Designing a nanobody against a Saprospirales plasmid stabilization system protein

Target, a plasmid stabilization system protein from Saprospirales (possibly a single domain): MAGKKVEWTANALAMVSDIYDYLEDQAGDDVASDYIDTLLEYGNSLDEKSEHFSFCRHPKLQEKGYRCAQFRKTYVVIYKENALKVSILAVIHVKRSPEIFGDI

Starting nanobody, numbered sequentially along its chain: QVKLEESGGGLVQAGGSLRLSCAASGRTFDLYRMGWFRQTPGKERELVAAIRVGDGSTHYADSVKGRFTISRDNAKSTVYLQMNSLKPEDTAVYYCAARLIGSLKKYWGPGTQVTVSS

This is the structural model for those sequences.
């Protein structure tokens, strides 16, 4: 089955880079690289799974039609999608203050 | 493509100082984070220090805090590691590393040997 095109915004990739830095600092390069590869695979799987996840619960994200997919109960992948593509907009820690969701 | 080139390594007596430099060339406008790793034979590379290009924030391994300082020359895309109060345990090959904005691939320099003698 042909999947949708998955695109990562510059903002989302910057957030993934911040996660890479954090994990590298805490657990070393091998652990960080493996985790980040798995996170990217998860996001890229939205090519076939983009309609599987619920719309985000935060009112400002929900109003924009964004969907939220949790990765390992640690990060939320925030994206929008249509018939042709998936745009990954942000990757944010689940414990981050919800006030930042309005700026996505 | 980013190319990294280290310099400043060498032989120094315990208690001495060295300053390592890492010059980046190529697509340096997009540099995101630069840093230093070190490796002794039979061990994995360990992070020594890192600096984020955008805000200048730094990180140090516990073993070097207070002795090593990482800094960056914004104009030249060059990162420095000032290593003071060197110990024999600091003997290693030191590698410069960098990541670009929007890329998760790490670029490495060829490494420079630092040897600290008793």
């Amino acid at each position: 089955m042909a999947g949708k095109k998955v695109e990562w915004t510059a903002n989302a990739l910057a957030m993934v880079s911040d996660i890479y830095d954090y994990l590298e600092d805490q657990a070393g390069d091998d652990v960080a690289s493996d985790y980040i590869d798995t996170l990217l695979e998860y996001g890229n799987s939205l090519d076939e799974k983009s309609e599987h996840f619920s719309f985000c619960r935060h009112p400002k994200l929900q109003e924009k039609g964004y969907r939220c997919a949790q990765f390992r109960k640690t990060y939320v992948v925030i994206y929008k999608e249509n018939a042709l593509k998936v745009s990954i907009l942000a990757v944010i820690h689940v414990k981050r203050s919800p006030e930042i969701f309005g700026d996505i | 493509q980013v190319k990294l080139e280290e310099s400043g390594g060498g032989l120094v007596q315990a208690g001495g100082s060295l300053r390592l430099s890492c010059a980046a060339s190529g697509r340096t406008f997009d540099l995101y984070r630069m840093g230093w790793f070190r490796q002794t034979p039979g061990k994995e590379r360990e992070l020594v220090a890192a600096i984020r290009v955008g805000d200048g924030s730094t990180h140090y391994a516990d073993s070097v805090k207070g002795r090593f300082t990482i800094s960056r020359d914004n104009a030249k895309s060059t990162v420095y590691l000032q290593m003071n109060s060197l110990k024999p345990e600091d003997t290693a090959v030191y590698y410069c590393a960098a990541r670009l904005i929007g890329s998760l691939k790490k670029y490495w320099g060829p490494g420079t040997q630092v040897t600290v003698s008793s």

All structures and binding outcomes here are computed predictions, and none has been measured.

Round 1. The mutations Y32F, R52I and S103L give a large predicted loss, and the starting design remains the parent sequence. In the parent, Y32 of CDR1 hydrogen-bonds to target D18 and D21, R52 of CDR2 forms salt bridges with the same carboxylates, and S103 of CDR3 has no steady partner. The variant cannot be placed reliably on the target, perhaps because both polar partners of these aspartates become hydrophobic at once.

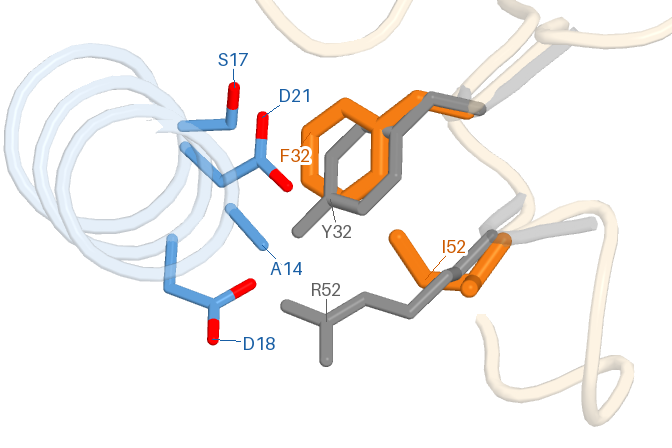
Y32F and R52I laid onto the parent's pose near target S17, D18 and D21, with old side chains gray, new ones orange and target residues blue. These views use one predicted model apiece and draw its polar contacts as dashes; the text counts only contacts that most of the models share.

Round 2. With Y32P, R52F and L104E, predicted affinity falls sharply, and no dependable binding mode emerges. The same bonds to target D18 and D21 are given up, and L104 of CDR3, which rests against target V16, S17 and L40, becomes charged. A carboxylate probably suits that largely nonpolar patch poorly, though its share of the loss is unknown.

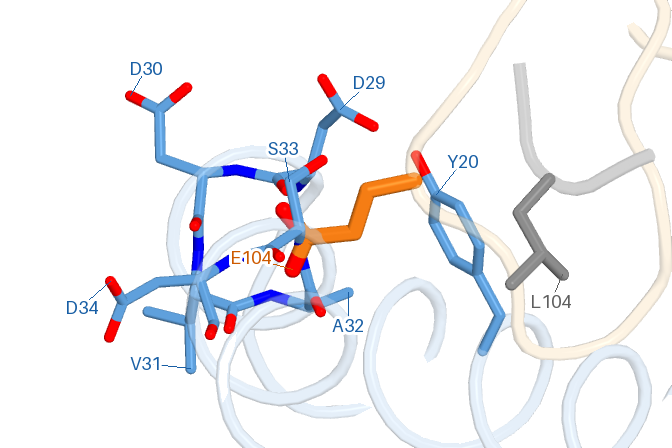
L104E laid onto the parent's pose, with target Y20, D29, D30, S33 and D34.

Round 3. R33K, R99G and G102I make a far poorer predicted binder, whose position on the target is uncertain. In the parent, R33 of CDR1 pairs with target D21, E24 and D25, while R99 of CDR3 pairs with D21 and lies against Y20. G102 only grazes target L13. Lysine keeps the charge but lacks arginine's broad hydrogen-bonding group, and glycine has no side chain, so the hold on the acidic cluster plausibly weakens.

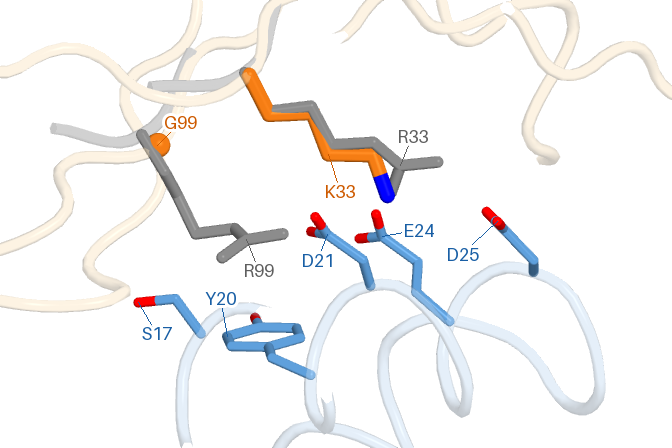
R33K and R99G laid onto the parent's pose beside target Y20, D21, E24 and D25.

Round 4. Y32K and I101M bring a predicted gain, and this variant becomes the parent sequence. K32 replaces the tyrosine's hydrogen bonds to target D18 and D21 with salt bridges and hydrogen-bonds to target S17, as R99 now does too. Framework E44 comes against target D30. M101 in CDR3, like the isoleucine, makes no steady contact, so the added charge facing the aspartates is the likelier cause.

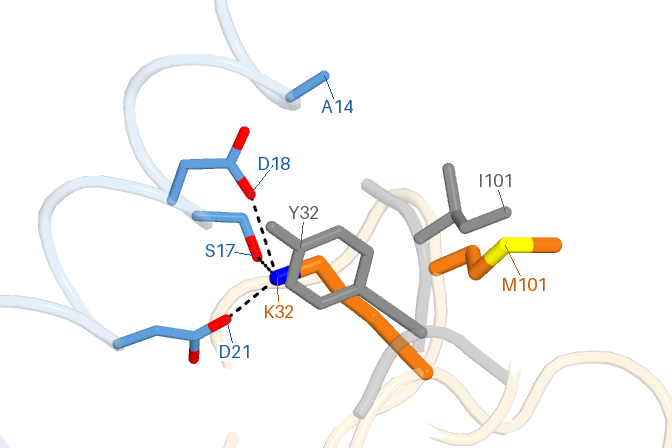
Y32K and I101M with target A14, S17, D18 and D21.

Round 5. R99F with L104W is predicted to be very harmful, and the complex is no longer modelled with confidence. Phenylalanine cannot reproduce the bonds from R99 to target S17 and D21. Tryptophan may also be too bulky for the leucine's place beside target V16 and L40.

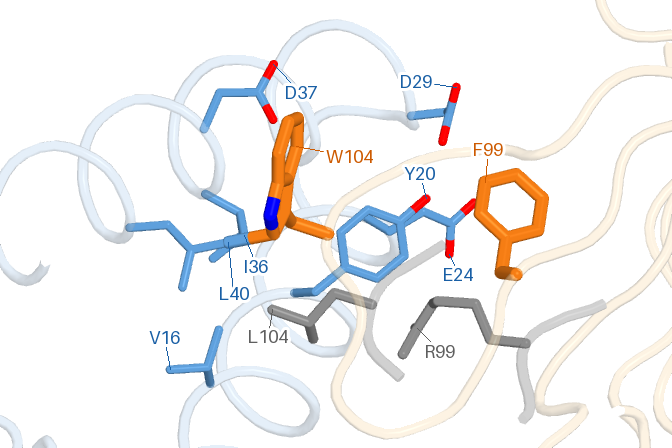
L104W and R99F with target V16, Y20, E24, I36 and L40.

Round 6. The pair R99M and K106R is expected to hurt badly, leaving no reliable pose. In the parent, K106 of CDR3 touches target Y20 and forms salt bridges with E24 and D29, which arginine could in principle preserve. Methionine offers length without charge, so the missing bridge from R99 to target D21 is the stronger suspect.

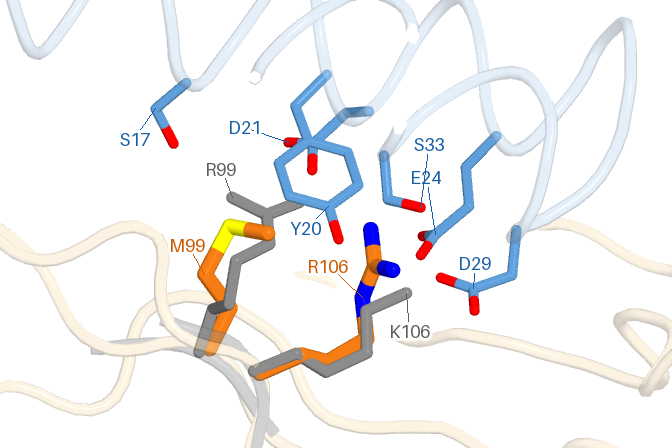
K106R and R99M laid onto the parent's pose near target Y20, D21, E24 and D29.

Round 7. R52N and L104H are predicted to be harmless but bring no gain, so the parent stays. N52 gives up the salt bridge to target D18 and only brushes D21, while H104 keeps target L40 but loses V16 and S17. Elsewhere, R99 gains a hydrogen bond to the backbone of target S17 and M101 meets target A14, as the K32 hydrogen bond to S17 and the E44 contact with target D30 disappear. These shifts may cancel, and R52 appears dispensable with K32 present.

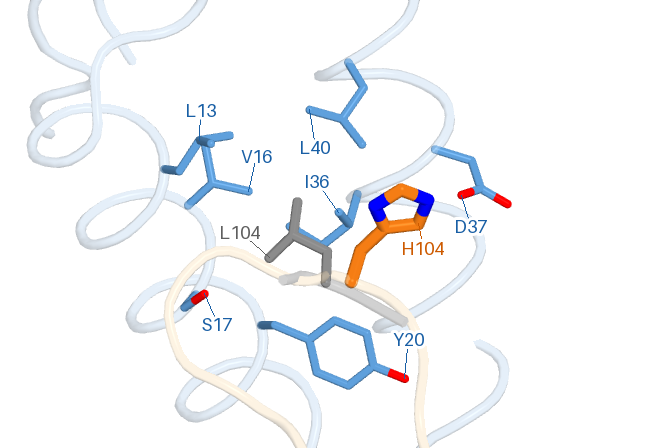
L104H with target L13, V16, S17, Y20 and L40.

Round 8. F29S and K106R yield a poorer predicted binder and are not kept. R106 retains the salt bridges to target E24 and D29, and position 29 of the nanobody's CDR1 has no steady contact before or after. The contacts do not explain the loss, although F29 may support its loop from within. Since K106R permits a defined pose here, R99M looks more responsible for the collapse in round 6.

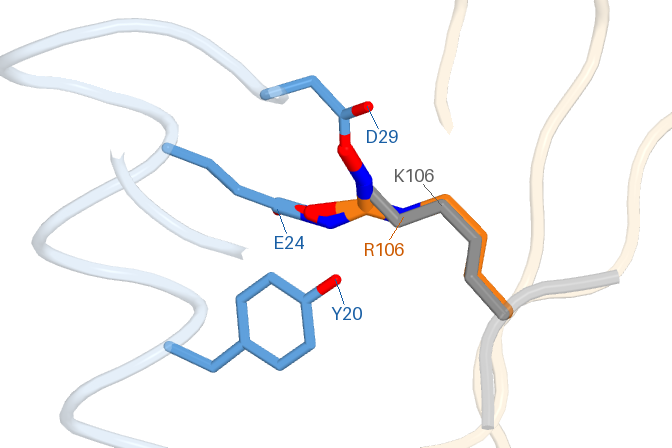
K106R with target Y20, E24 and D29.

Round 9. Predicted affinity rises with R52P and G102Y, and both pass into the parent sequence. P52 loses the bridge to target D18 and finds no other partner, but Y102 lies against target A10 and L13, a nonpolar surface that glycine hardly reached. The shifts at K32, E44, R99 and M101 repeat those of round 7, which brought no net gain. The tyrosine's new packing is therefore the likeliest source of the improvement.

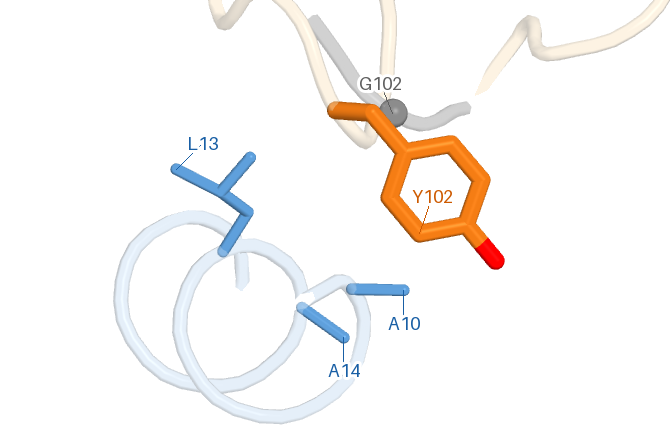
G102Y with target A10, L13 and A14.

Round 10. R33K together with K106F produces a large predicted loss, with no trustworthy placement. Phenylalanine cannot make the salt bridges from K106 to target E24 and D29, and lysine may not span target D21, E24 and D25 as R33 does. Both mutations affect partners of target E24, and their effects cannot be separated.

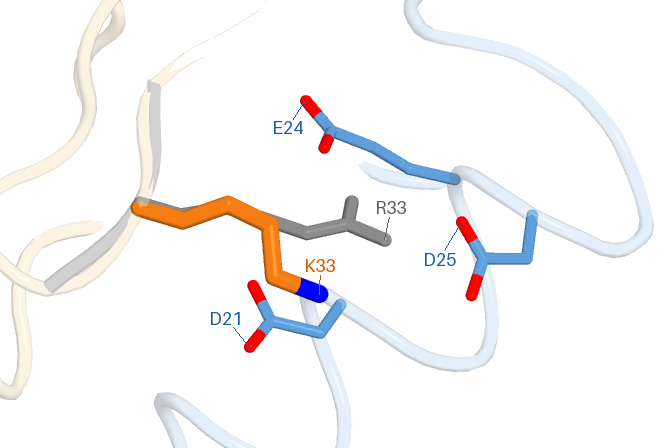
R33K laid onto the parent's pose facing target D21, E24 and D25.

Round 11. R33Y and R99M are predicted to do severe harm, and the binding mode becomes uncertain. Both arginines converge on target D21, with R33 also reaching E24 and D25, and R99 bonding to S17. Neutral replacements can supply surface but no countercharge, which this acidic stretch of helix seems to need.

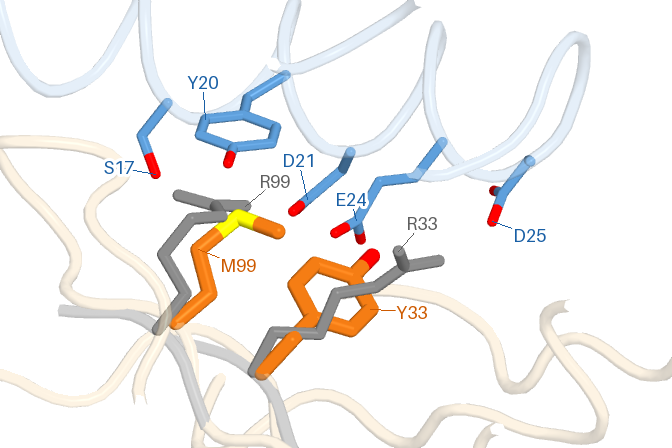
R33Y and R99M laid onto the parent's pose along target S17, Y20, D21, E24 and D25.

Round 12. On introducing K32E and R33F, predicted affinity drops steeply and no clear pose is found. E32 would present a negative charge to target D18 and D21, where lysine forms salt bridges, and F33 removes the neighbouring positive charge. Attraction between CDR1 and the target probably turns to repulsion.

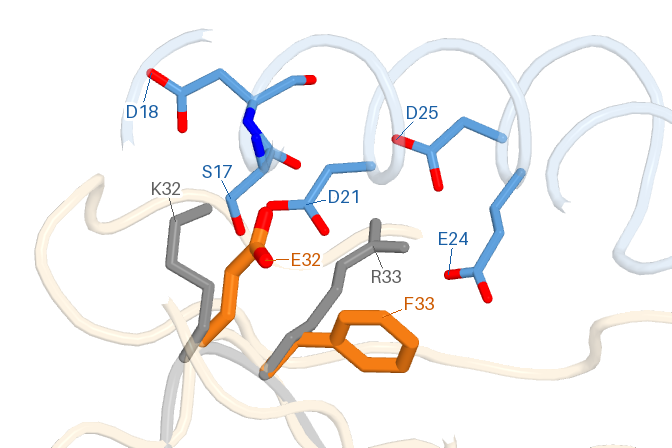
R33F and K32E laid onto the parent's pose opposite target D18, D21, E24 and D25.

Round 13. H59F, L100M and K105E make a better predicted binder, which becomes the parent sequence. F59 in CDR2 rests on target D25 as histidine did. In CDR3, M100 still only skims target S17, and position 105 remains without a steady partner. K32 gains contact with target S17 and framework L47 with target E24, suggesting a closer fit, but no single mutation can be credited. An added acid is evidently tolerated at this noncontacting position.

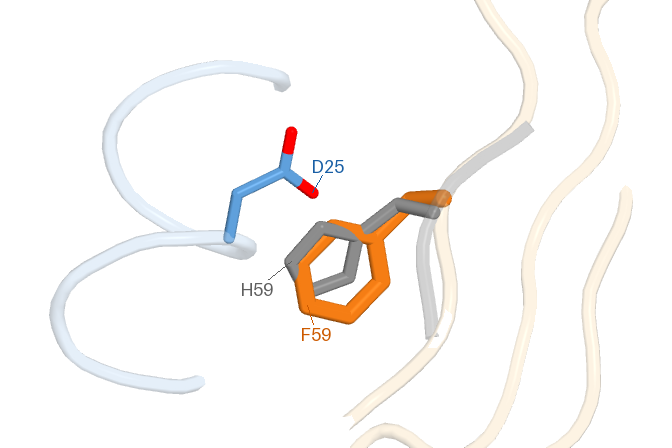
H59F beside target D25.

Round 14. R33P and M101D are expected to hurt greatly, and the nanobody has no well-defined placement. Proline removes the salt bridges from R33 to target D21, E24 and D25 and may distort the backbone. In the parent, M101 touches target A14 and makes a backbone hydrogen bond with S17. Aspartate would swap its nonpolar side chain for another charge near an acidic helix.

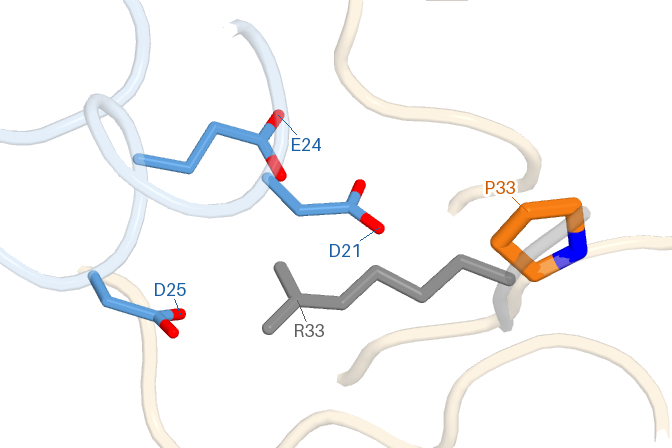
R33P laid onto the parent's pose near target D21, E24 and D25.

Round 15. The combination R33K, R99A and Y102W is a much poorer predicted binder, again without a reliable pose. As in round 3, both arginines that engage target D21 are replaced, which may be enough to explain the result. Little can be concluded about whether tryptophan could cover target A10 and L13 as Y102 does.

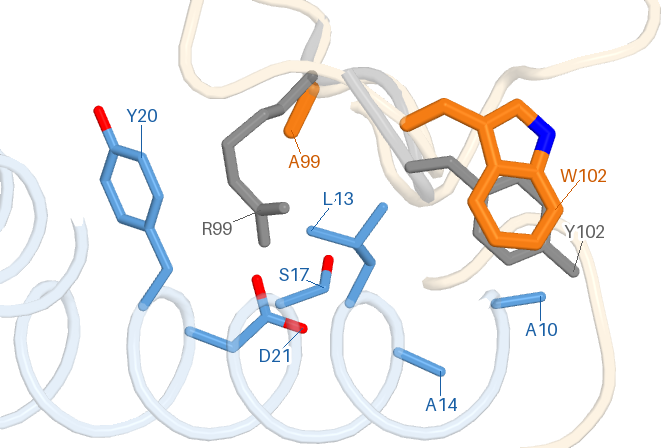
Y102W and R99A laid onto the parent's pose with target A10, L13, S17, Y20 and D21.

Round 16. M100L, M101I and Y102G, which restore the starting residues at these CDR3 positions, cause a large predicted loss and are not kept. A pose survives, but L100 and I101 make no steady contact, and G102 only grazes target L13. The packing against target A10, L13 and A14 and the backbone bond from M101 to S17 are lost, suggesting that this loop segment adds substantially to what the salt bridges provide.

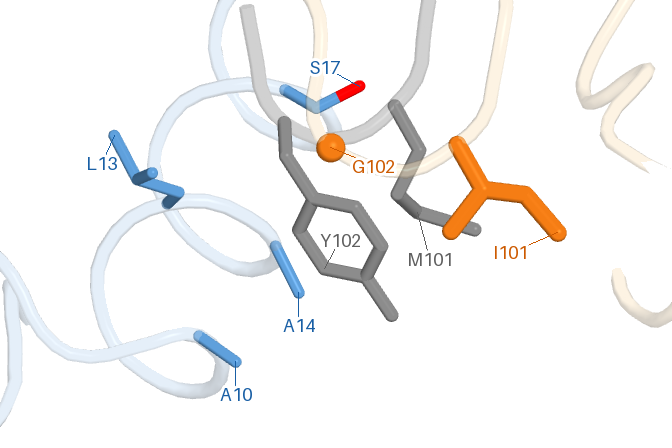
Y102G and M101I with target A10, L13, A14 and S17.

The best design is the parent sequence from round 13, a far better predicted binder than the start, with a confidently modelled interface. It carries Y32K, R52P, H59F, L100M, I101M, G102Y and K105E.

Final nanobody: QVKLEESGGGLVQAGGSLRLSCAASGRTFDLKRMGWFRQTPGKERELVAAIPVGDGSTFYADSVKGRFTISRDNAKSTVYLQMNSLKPEDTAVYYCAARMMYSLEKYWGPGTQVTVSS

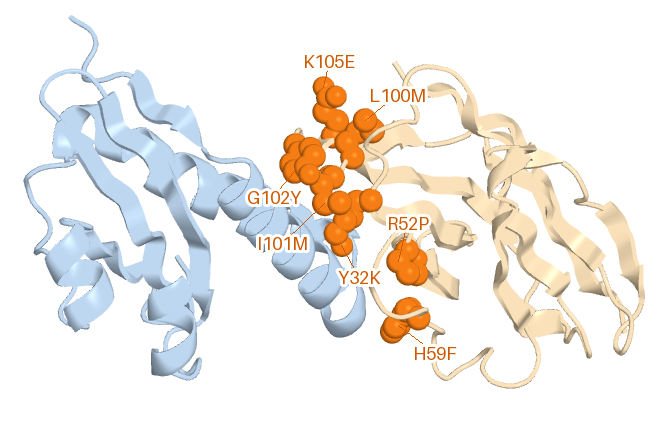
The whole final complex, with the target pale blue, the nanobody pale orange and side chains that differ from the start as orange spheres.

The predictions favor a binder that meets this target's acidic helical face with well-placed positive charges. Lysine at 32 serves target D18 and D21, arginine at 33 serves D21, E24 and D25, arginine at 99 serves S17, Y20 and D21, and lysine at 106 serves E24 and D29. Every variant lacking R33 or R99 suffers a large predicted loss, even with lysine at 33, although each also carries other mutations.

Beside these charges, the predictions favor nonpolar coverage from CDR3: methionine at 101 on target A14, tyrosine at 102 on A10 and L13, and leucine at 104 on V16 and L40, where histidine is also tolerated alongside R52N. The nanobody's F37, L47, F59 and W108 complete the contact around target E24, D25 and D29, while its position 52 needs no charge once K32 is present. The changes to avoid, on this evidence, are replacing either central arginine, introducing acids at contacting positions such as 32, 101 and 104, and stripping away the packing at 101 and 102.